# Minibinder design against a DUF1642 domain-containing protein

The target is a DUF1642 domain-containing protein from *Ligilactobacillus salivarius*.

Target sequence: MKINKRVLNKRRIECGDVIKVVYNGESAYEEYWFVIKELGGKRYHAVDIATGVAGISADTPSEIEAILCGDAIVDWGIVDAEIDVSN

Starting binder: SREEYERVYGRIYIFLDMLAFLLKKIGINSEDLFERLKSAANRKDIDEALERLEEIYVSLVDKLSPEYREEFIEIYENFREYLEMFRELQQ

All structures and binding changes described here are computed predictions, not experimental observations.

## 1. Positions 21 and 25

The first variant changes the binder's F to L at position 21 and K to G at position 25. F21 rests against target E63, A66 and I67, while K25 forms a salt bridge with target D59 near the like-charged R43.

Computed binding goes down, so the starting design remains the parent sequence. The variant cannot be placed reliably on the target. A smaller hydrophobic group, the lost charge or glycine's poor helix propensity could each contribute.

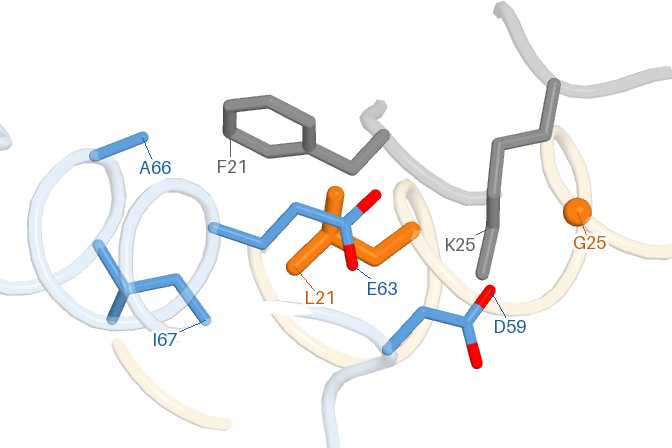
F to L at position 21 and K to G at position 25, with target D59, E63, A66 and I67; old side chains are gray, new ones orange and target residues blue. Throughout, dashed lines are the polar contacts of just the one model drawn; the text goes by what most predictions agree on, which may be fewer bonds.

## 2. Position 7

Binder R7, which lies against target Y29 and E31, becomes E.

This mutation is predicted to weaken binding greatly and is dropped. No dependable complex emerges, but a negative charge would plausibly be repelled by E31.

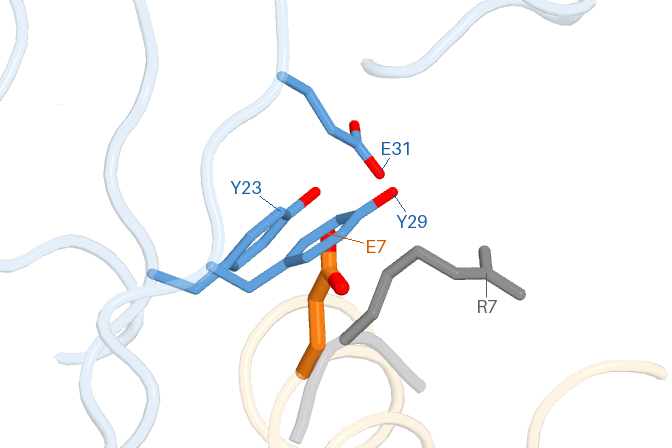
R to E at position 7, overlaid on the parent's pose, with target Y23, Y29 and E31.

## 3. Position 3

The mutation is E to R at position 3, where the binder touches target Y29.

Predicted binding is essentially unchanged, and the parent sequence stays. R3 also meets Y29, suggesting that this contact tolerates either charge.

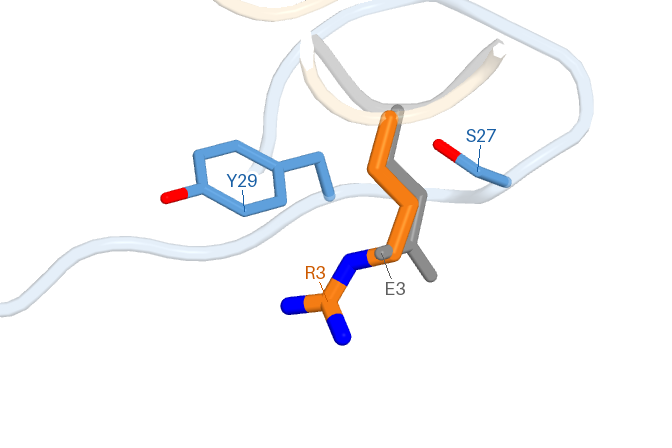
E to R at position 3, with target S27 and Y29.

## 4. Positions 11 and 21

This variant combines R to T at position 11 with F to W at position 21. Binder R11 hydrogen-bonds to target Y23 and forms salt bridges with E31 and D48; F21 covers target E63, A66 and I67.

It is a much poorer predicted binder, with an uncertain placement, and is discarded. Threonine is too short and uncharged to replace arginine's bonds, and tryptophan may crowd the target helix. Their effects cannot be separated.

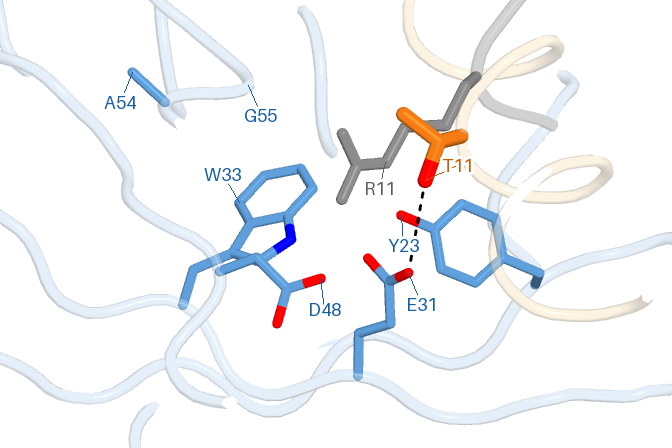
R to T at position 11, with target Y23, E31, W33 and D48.

## 5. Position 86

Binder F86, which has no lasting contact with the target, becomes Y.

Computed binding holds level, and the mutation is not kept. Y86 also stays clear of the target, consistent with the neutral result despite small contact shifts elsewhere.

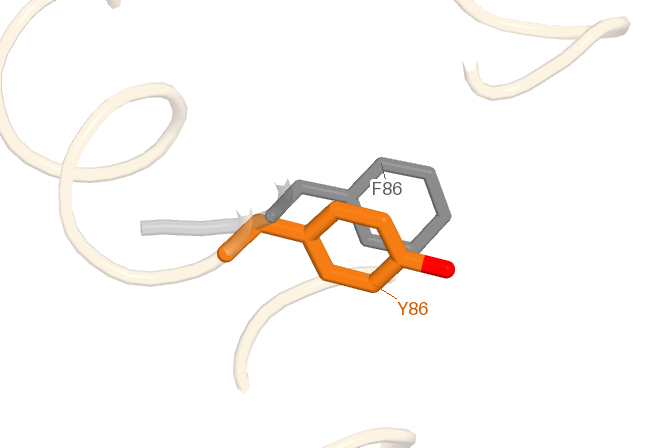
F to Y at position 86, with no target residue close enough to draw.

## 6. Position 71

The binder changes from E to W at position 71. E71 forms a salt bridge with target R43 but sits near the like-charged D59.

The variant is a comparable predicted binder, so the parent sequence stands. W71 spreads over target R43, S57, A58 and D59 and hydrogen-bonds to S57. These gains may be offset by losing the salt bridge and some contacts made by binder E6 and D17.

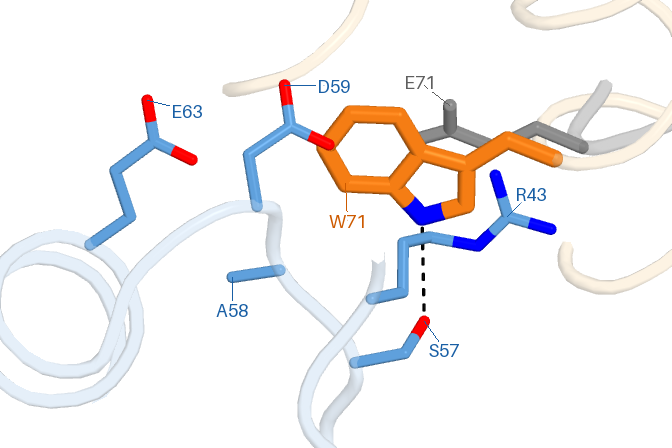
E to W at position 71, with target R43, S57, A58 and D59.

## 7. Position 25

The mutation is K to V at position 25, where the binder's lysine pairs with target D59.

Computed binding goes down sharply, and K25 is retained. The model finds no trustworthy arrangement. Valine cannot form the salt bridge and suits helices less well, either of which may matter.

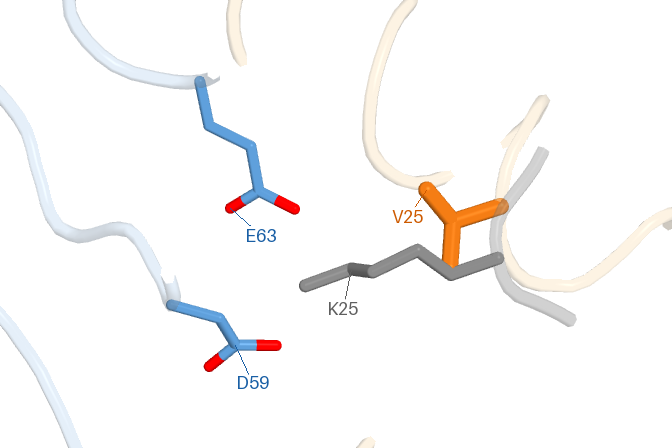
K to V at position 25, with target D59 and E63.

## 8. Position 9

Next is Y to R at position 9, where the binder makes no consistent target contact.

The mutation is predicted to boost binding, and this variant becomes the parent sequence. R9 hydrogen-bonds to the backbone of target N24. Its long, flexible side chain apparently reaches a loop that tyrosine leaves unused.

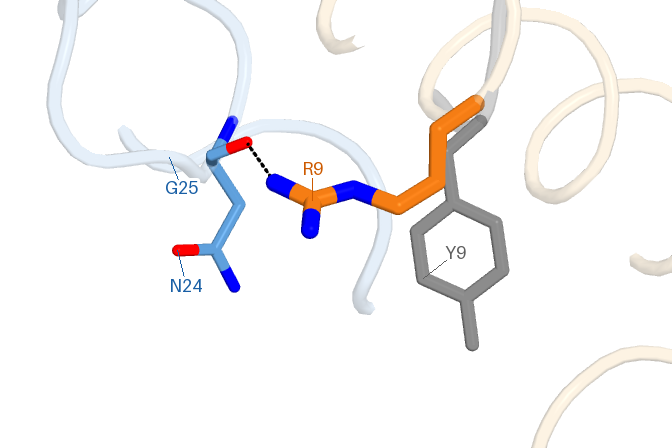
Y to R at position 9, with target N24 and G25.

## 9. Positions 11 and 21

The mutations are R to P at position 11 and F to N at position 21. Binder R11 bonds with target Y23, E31 and D48, while F21 touches target E63.

Together they are predicted to impair binding severely, and neither is kept. No reliable pose results. Proline removes the charge and may disrupt the first helix, while asparagine gives up an aromatic surface; either could be responsible.

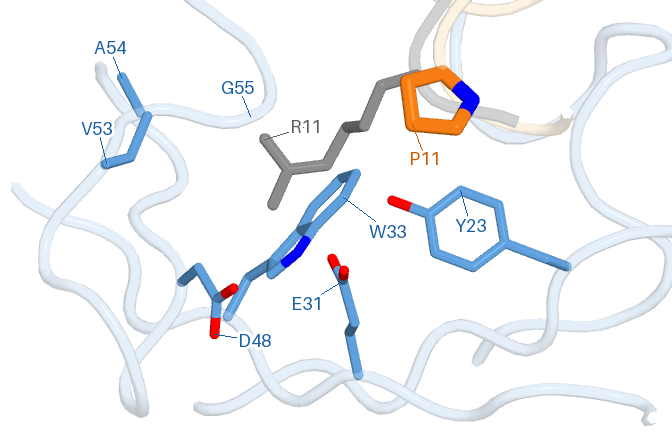
R to P at position 11, overlaid on the parent's pose, with target Y23, E31, W33 and D48.

## 10. Position 3

Binder E3, still against target Y29, becomes L.

This is a poorer predicted binder and is set aside. L3 still touches Y29, but binder E6 loses contact with target G25, and binder R7 with target E31. Why leucine would shift these neighbors is unclear.

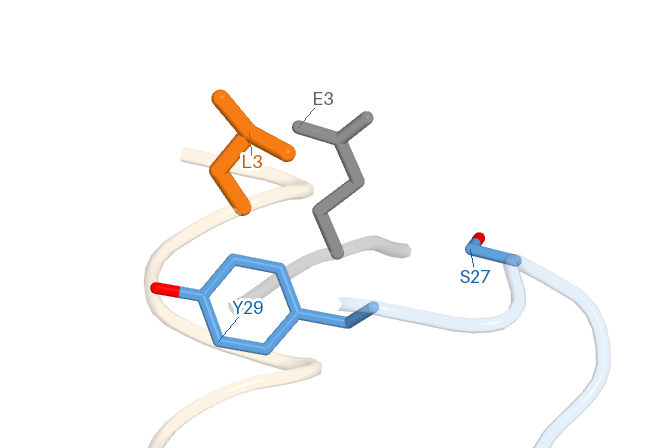
E to L at position 3, with target S27 and Y29.

## 11. Position 71

This variant changes E to Q at position 71. Binder E71 pairs with target R43, close to the acidic D59 and E63.

Computed binding goes up, and Q71 joins R9 in the parent sequence. Glutamine lies against R43 and hydrogen-bonds to it. It probably relieves repulsion while preserving a polar link to R43, which the similarly uncharged tryptophan lacks.

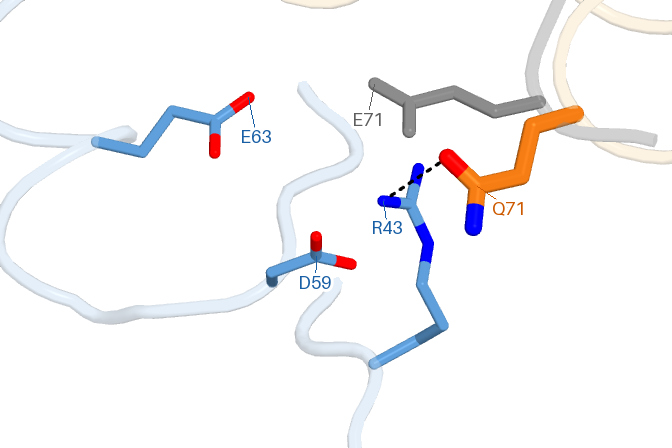
E to Q at position 71, with target R43, D59 and E63.

## 12. Positions 3 and 67

The binder changes from E to D at both positions 3 and 67. E3 touches target Y29, whereas E67 has no persistent partner.

The pair is predicted to diminish binding and is not carried forward. D3 still meets Y29 and D67 remains unengaged, but binder E6 loses its bond to the target S27 backbone and binder D17 leaves target I67. Aspartate's lower helix propensity could matter at either site.

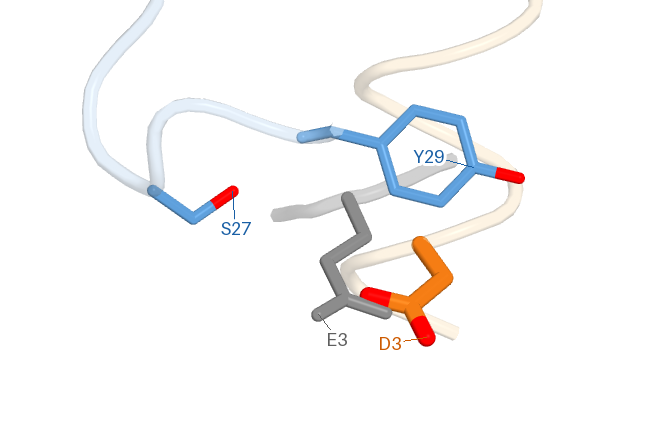
E to D at position 3, with target S27 and Y29.

## 13. Positions 3 and 14

This variant pairs E to R at position 3 with I to L at position 14. Binder E3 contacts target Y29, and I14 sits against target W33 and I67.

The combination is predicted to strengthen binding greatly and becomes the parent sequence. R3 only grazes Y29, while L14 nestles among target W33, G55, I56 and A72. Binder E6 gains contacts with target S27 and Y29, and binder R9 adds a hydrogen bond to target N24, though the bonds to target E26 disappear.

Leucine's different branching may fit this hydrophobic patch better. R3 alone is neutral in an earlier parent, which points toward L14, but L14 is never tested alone.

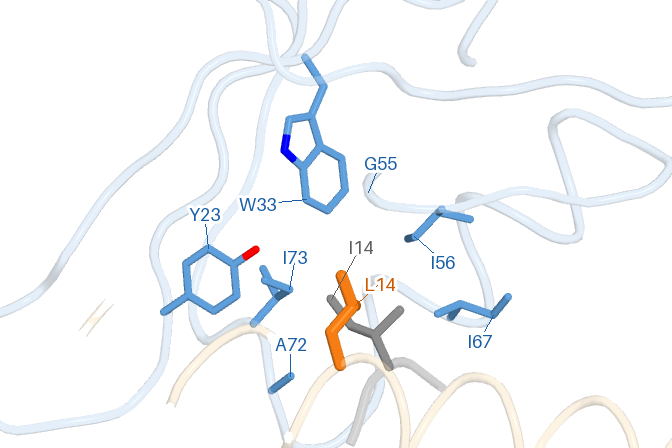
I to L at position 14, with target W33, G55, I56, I67 and A72.

## 14. Positions 13 and 77

The mutations are Y to F at position 13 and E to S at position 77. Binder Y13 leans on target A72; E77 has no regular target contact.

Predicted binding stays about the same, as does the parent sequence. F13 keeps the A72 contact and S77 stays off the interface, suggesting that the tyrosine hydroxyl is dispensable.

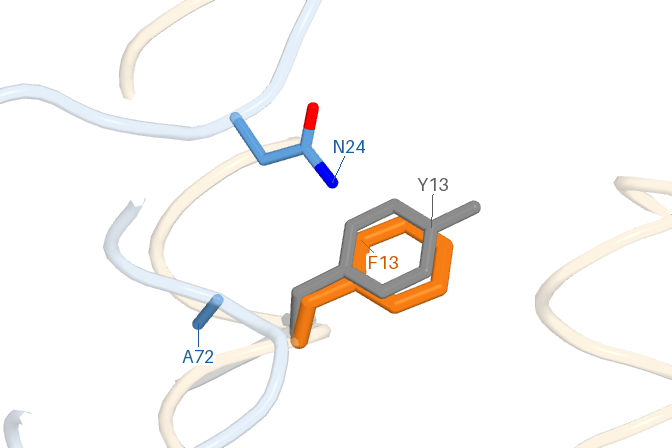
Y to F at position 13, with target N24 and A72.

## 15. Position 13

Binder Y13, beside target A72, becomes H.

There is no appreciable change in computed binding, and Y13 stays. H13 also touches A72, so a smaller ring seems sufficient, although binder E6 and R9 lose hydrogen bonds to target S27 and N24, respectively.

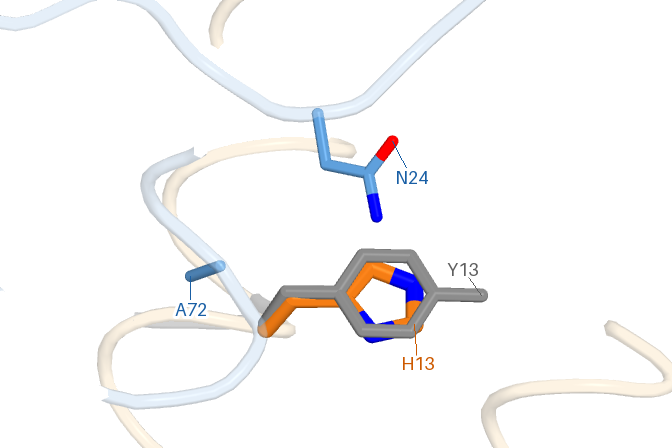
Y to H at position 13, with target N24 and A72.

## 16. Positions 14 and 25

The mutations are L to F at position 14 and K to E at position 25. Binder L14 contacts target W33, G55, I56 and A72, while K25 forms salt bridges with target D59 and E63.

This variant is a far poorer predicted binder, with no credible pose, and is dropped. Phenylalanine may be too bulky, and glutamate would face acidic partners. Neither effect is isolated.

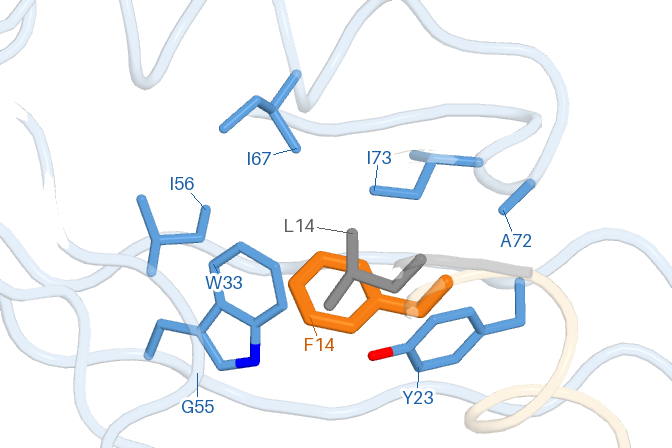
L to F at position 14, with target W33, G55, I56 and A72.

## What the predictions favor

The best design is variant 13, a much better predicted binder than the start, with a confidently modelled interface. It carries R3, R9, L14 and Q71.

Final sequence: SRREYERVRGRIYLFLDMLAFLLKKIGINSEDLFERLKSAANRKDIDEALERLEEIYVSLVDKLSPEYREQFIEIYENFREYLEMFRELQQ

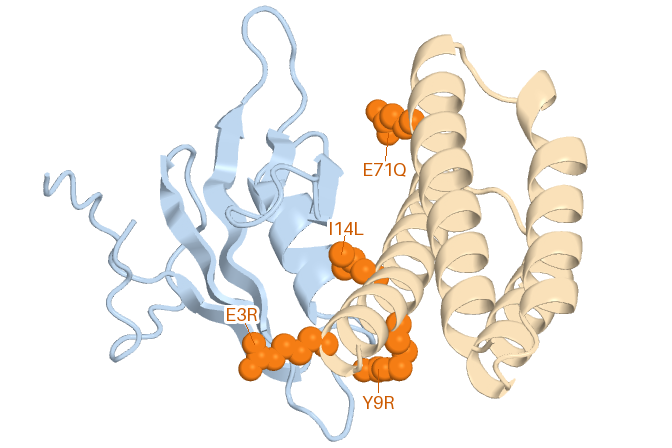
The final complex, with the target pale blue, the binder pale orange and side chains differing from the start as orange spheres.

The binder's first helix carries most of the interface. The predictions favor long, positive side chains along it: R7 against target Y29, R11 reaching target Y23, E31 and D48, and K25 pairing with target D59 and E63. The evidence is clearest for R7 and K25, since R11 changes only alongside position 21.

The hydrophobic center appears to suit L14 against target W33 and I56, with binder M18 and F21 covering target I67, though the preferences at 14 and 21 rest on paired mutations. At the edges, the predictions favor hydrogen-bonding groups: R9 toward the target's N24 loop, and neutral Q71 between target R43 and D59. Binder position 13 accepts Y, F or H.

The predictions argue against acid at binder positions 7 and 71, losing the positive charge at 25, and leucine at 3. More tentatively, they discourage replacing R11 or F21, or placing a bulky ring at 14.